# Substitutions in a nanobody against a DUF2147 domain-containing protein

The target was a DUF2147 domain-containing protein from Alphaproteobacteria.

Target sequence: MKMRRLRTPAATVLASLACFIVAAGRLSAAPGAQVVEIKGEIIDTWCYLSGVMGGPDAVVGSAHHTCALWCAAGGIPVGVKAEDGTVYMVLKVKGEDPLAQTDTIMELQSDSIVAKGQHYVRDGVNYLVVADVISNEGITNRNHEDFGVVPGFAIPEKK

Starting nanobody, numbered sequentially along the chain: EVQLLESGGGEVQPGGSLRLSCAASGFILIFSRMSWYRQAPGKQREWVSVISFSGTTEYAESVKGRFTISRDNAKNTLYLQMSSLRAEDTAVYYCVRVIERYINNDDYYIYYWGQGTLVTVKP

All structures and outcomes described here were computed, and none was tested experimentally.

## Helix contacts and the CDR3 loop

The F31M mutant was predicted to bind less strongly than the starting design. In CDR1, F31 had rested against the target's helical residues L69, W70, A73 and M106, whereas the mutant could not be placed reliably. This hydrophobic patch may prefer a rigid aromatic ring to a flexible chain.

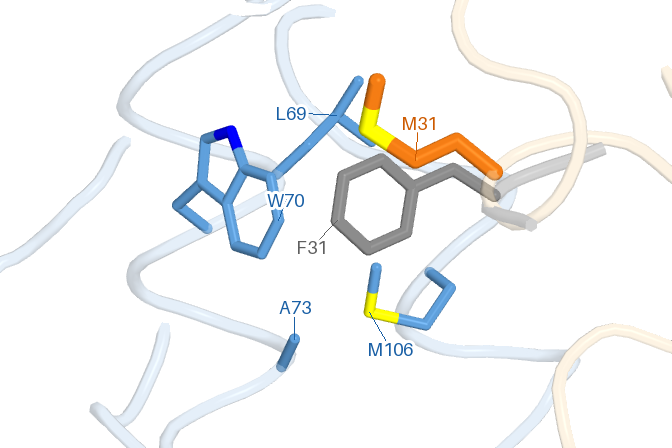
F31M laid onto the earlier pose, with the old side chain gray, the new one orange and target L69, W70, A73 and M106 blue. Throughout, dashed lines are the polar contacts of just the one model drawn; some don't hold up in repeat predictions, and the text doesn't count them.

With I103Q in CDR3, the complex was expected to form less readily. The isoleucine had made no persistent target contact, and the mutant's pose was uncertain, so the contacts did not explain the loss.

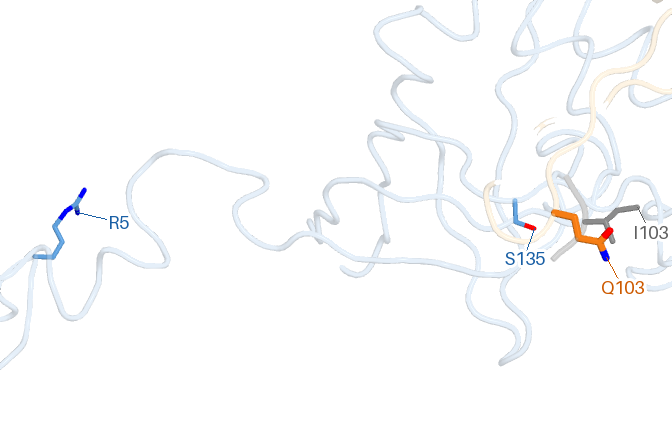
I103Q with target R5 and S135.

Computationally, the binder carrying S54R in CDR2 bound less favorably than the running best. S54 had hydrogen-bonded to target D103 through both backbone and side chain, and the mutant had no dependable pose. Despite its complementary charge, arginine was perhaps too large to replace the small hydroxyl.

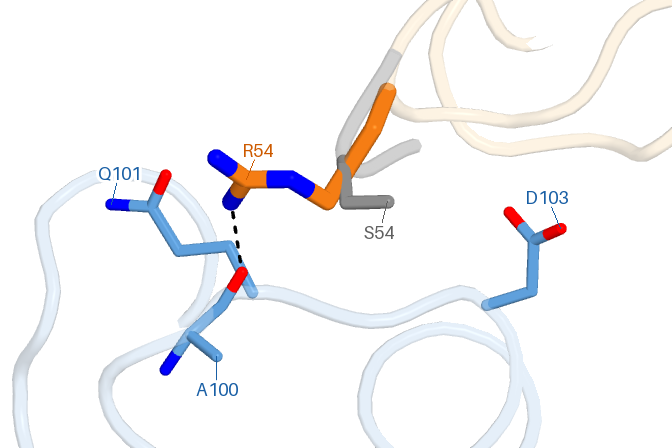
S54R with target A100, Q101 and D103.

The modelled effect of S52R, also in CDR2, was highly favorable for binding, and this mutant became the running best. Serine's hydrogen bond to target D103 gave way to packing against the same residue, and the pose shifted. A long, positive side chain plausibly suited this acidic part of the target.

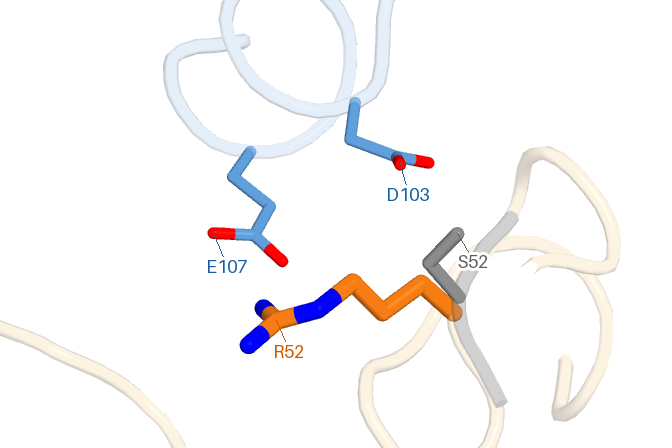
S52R with target D103 and E107.

Predicted binding strength for the R52S and N105G double mutant was far below that of the running best. S52 regained its hydrogen bond to target D103, while CDR3 position 105 lost a glancing contact with target I134. The binder moved, separating its R101 from target E137 and breaking the hydrogen bond from its N104 backbone to target S135. Undoing S52R could have accounted for the decline, although this mutant did not separate the two substitutions.

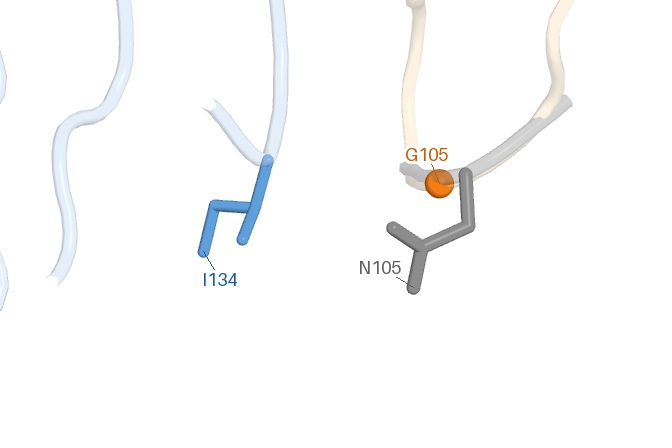
N105G with target I134.

F31E was computed to be a strongly affinity-reducing substitution. It removed the ring that had lain against target L69, W70, A73 and M106, and no reliable pose emerged. Burying a carboxylate there would probably be costly, consistent with a larger penalty than methionine had incurred.

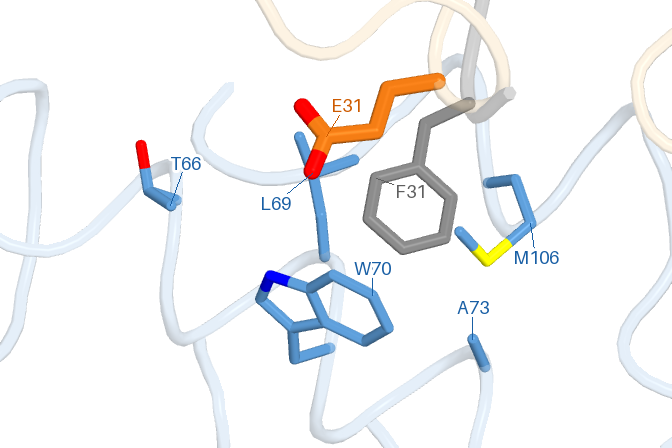
F31E laid onto the earlier pose, with target T66, L69, W70, A73 and M106.

The mutant combining R33N and N105I was predicted to bind much less strongly. In CDR1, R33 had formed a salt bridge with target E107, while binder N105 had only grazed target I134. The mutant's placement was unresolved. Removal of the charge pair was a plausible cause, but the branched isoleucine may also have contributed.

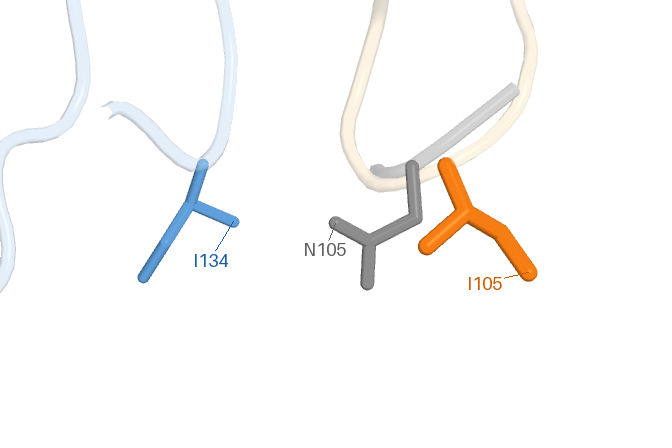
N105I with target I134.

## The target strand and the acidic residues

With Y102K in CDR3, the complex was expected to form more readily, and the substitution joined S52R in the running best. Lysine preserved tyrosine's packing against target S135 and its backbone pairing with N136, though not its packing against N136. In a shifted pose, it also contacted target I134 and hydrogen-bonded to the V133 backbone. This further reach along the strand apparently outweighed the nearby positive charge of target K94.

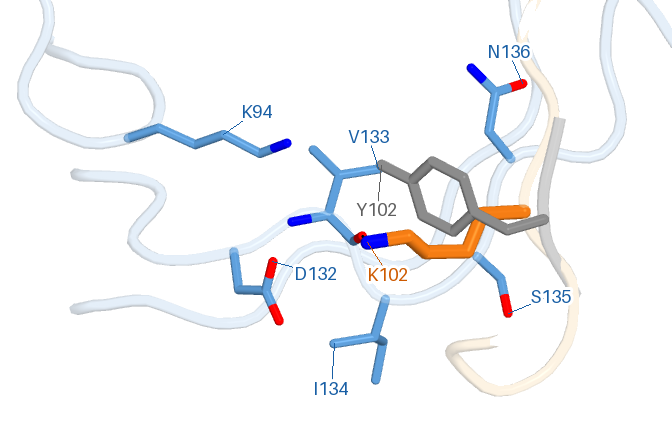
Y102K with target K94 and D132 through N136.

In the computed comparison, the binder carrying R52T bound less favorably than the running best. Threonine still lay against target D103 and added a hydrogen bond to it. As with serine, that bond seemed a poor exchange for arginine's length and charge.

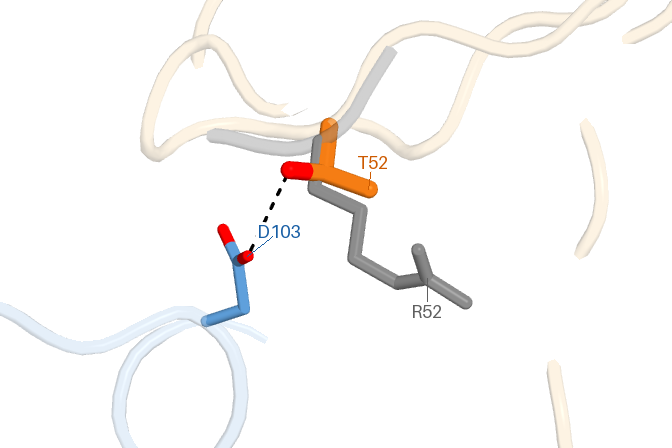
R52T with target D103.

The joint effect of D107P and Y111F in the binder's CDR3 was predicted to favor binding, and both were carried into the running best. Neither position touched the target consistently before or after, but binder N104 gained a backbone-to-backbone hydrogen bond with target I134. The benefit may have been indirect, through the shape of the loop, and could not be assigned to either substitution alone.

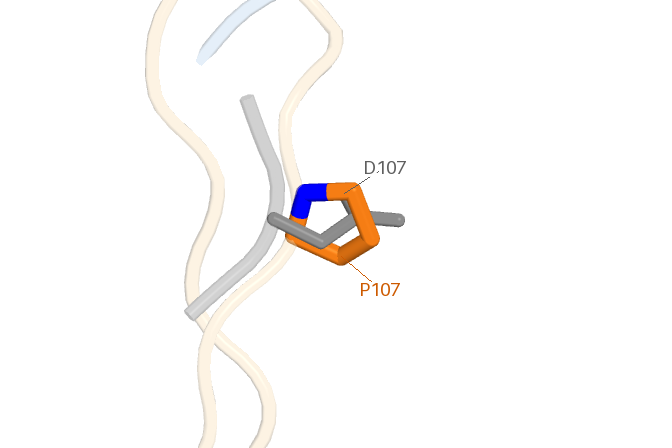
D107P, with no target residue near enough to be drawn.

Modelled binding strength for the CDR3 mutant R101N was far lower than for the running best. Arginine had formed salt bridges with target D111 and E157 and lain along N136, E137 and G138, of which asparagine retained only the N136 contact. The pose changed, drawing binder I28 away from target F153 and bringing binder Q3 and S25 against target K158. These new contacts apparently could not make up for the missing charge pairs.

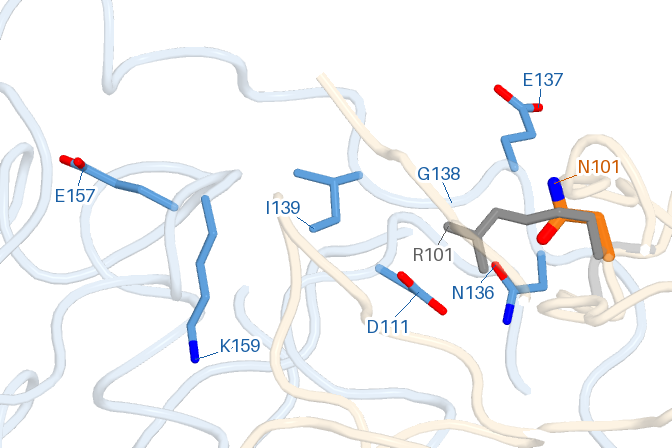
R101N with target D111, N136 through I139, E157 and K159.

N105G alone was computed to be roughly affinity-neutral, and the running best kept its asparagine. Glycine gave up the packing against target I134 but preserved the backbone hydrogen bond to it, while binder R33 gained packing against target E107. The backbone therefore seemed to matter more here than the side chain. This also pointed to R52S as the cause of the earlier double mutant's decline, although the surrounding sequence had since changed.

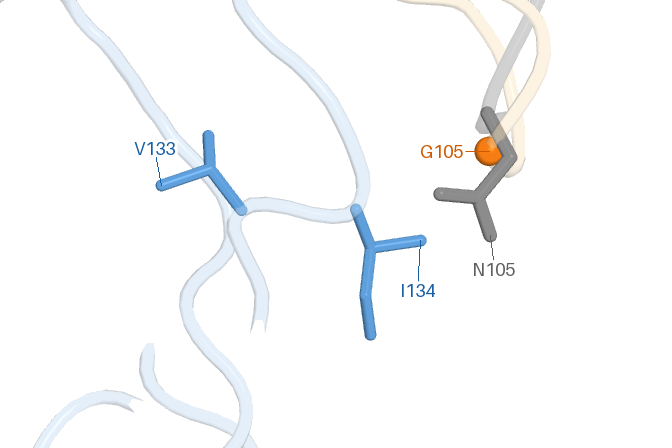
N105G with target V133 and I134.

## CDR2 and the interface arginines

The R52N mutant was predicted to bind far less strongly. In the running best, R52 now formed a salt bridge with target E107 as well as resting against D103. Asparagine kept only the D103 contact, in an altered pose, presumably because a short, neutral amide could not replace the charged group.

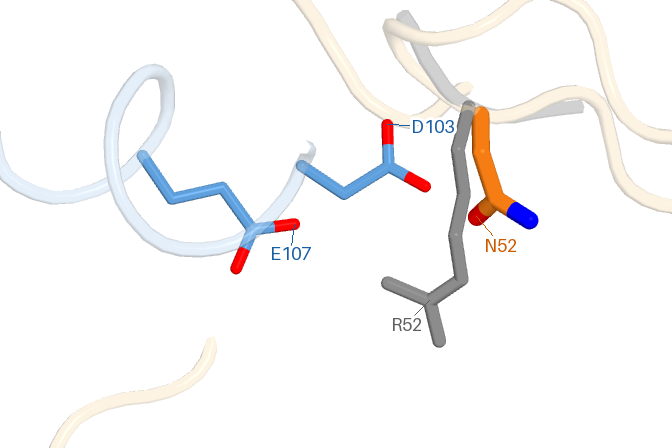
R52N with target D103 and E107.

With S54L and R101S together, the complex was expected to form much less readily. Binder S54 had touched target L99 and hydrogen-bonded to D103, while binder R101 had paired with target D111 and E157. The mutant lacked both the hydroxyl at 54 and the charge at 101, and it yielded no trustworthy pose. Either loss could have mattered, since each position had been sensitive to an earlier single substitution.

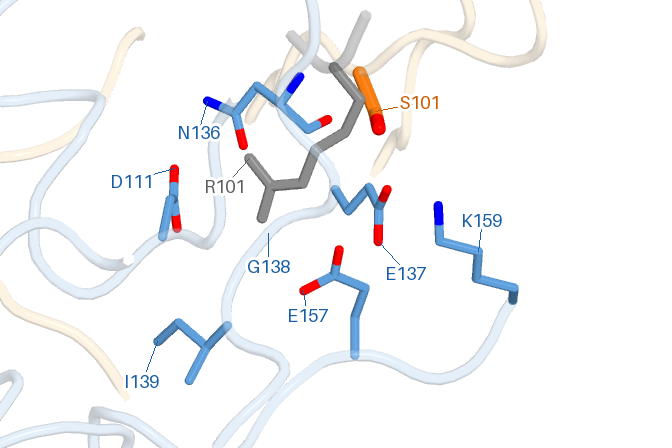
R101S laid onto the earlier pose, with target D111, N136 through I139, E157 and K159.

Computationally, the binder carrying R33Y and F53R bound far less favorably than the running best. R33 had paired with target E107, and F53 in CDR2 had nestled against target A73, T102 and M106 while its backbone hydrogen-bonded to D103. The mutant's binding mode was uncertain. Removing a salt bridge and placing a charge on a largely nonpolar surface were both plausible penalties, but their shares could not be separated.

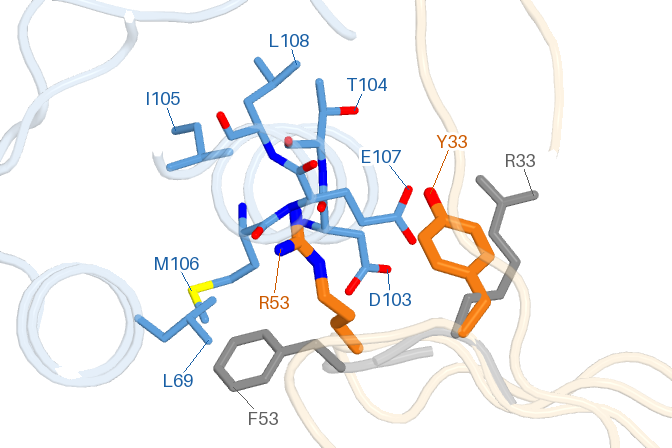
F53R and R33Y laid onto the earlier pose, with target L69 and D103 through L108.

The predicted effect of R52I was unfavorable for binding. Isoleucine stayed against target D103 but offered no salt bridge to E107. The binder shifted, losing the contact of its I28 with target F153 and the hydrogen bond from its F53 backbone to target D103. Every neutral residue tried at 52 thus trailed arginine. The milder losses with threonine and isoleucine than with serine and asparagine suggested that branched side chains recovered some packing, though the backgrounds differed.

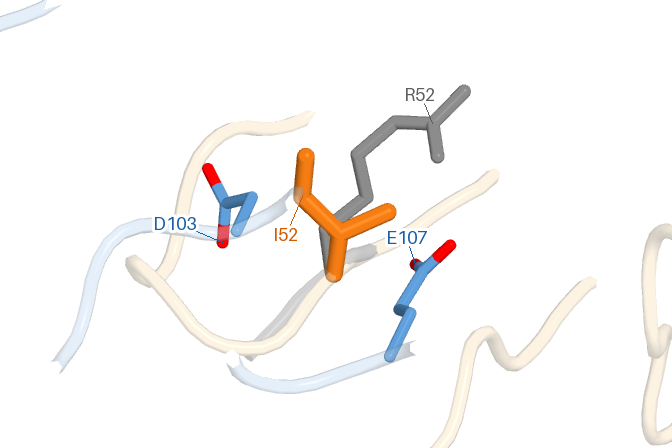
R52I with target D103 and E107, with the old binder laid onto the new pose.

## The interface as a whole

The best design overall carried S52R, Y102K, D107P and Y111F. It was predicted to bind far better than the starting nanobody, and its interface was modelled with confidence.

Final sequence: EVQLLESGGGEVQPGGSLRLSCAASGFILIFSRMSWYRQAPGKQREWVSVIRFSGTTEYAESVKGRFTISRDNAKNTLYLQMSSLRAEDTAVYYCVRVIERKINNDPYYIFYWGQGTLVTVKP

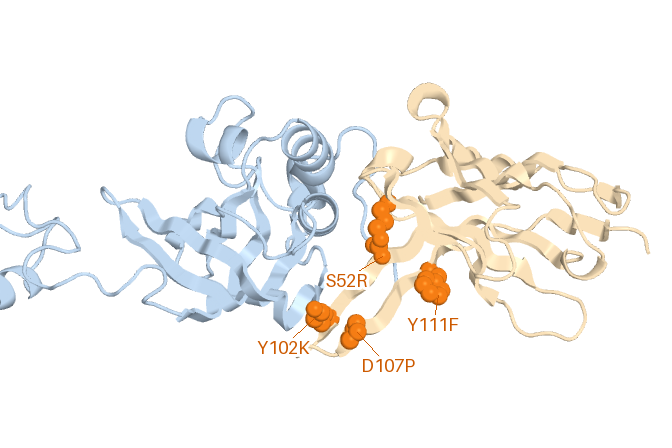
The final complex, with the target pale blue, the binder pale orange and the side chains that differ from the start shown as orange spheres.

Against the target's helices, the predictions favored a hydrophobic center bordered by positive charge. Binder F31 covered target L69, W70, A73 and M106, flanked by binder I28 and F53. Arginine was preferred at binder position 52, beside target D103 and E107, and a small serine at 54 suited hydrogen bonding to D103. Binder R33 also paired with E107, although R33 and F53 were only ever replaced in double mutants, and I28 was never varied.

Along the target's V133 to N136 strand, the predictions favored backbone hydrogen bonds from binder positions 102, 104 and 105, with lysine preferred to tyrosine at 102 and glycine tolerated at 105. They also favored arginine at 101, reaching target D111 and E157, and the binder's P107 and F111 as a pair. They disfavored neutral replacements for R52 or R101, bulky residues at 54, glutamine in place of I103, and a flexible or, above all, acidic side chain in place of F31.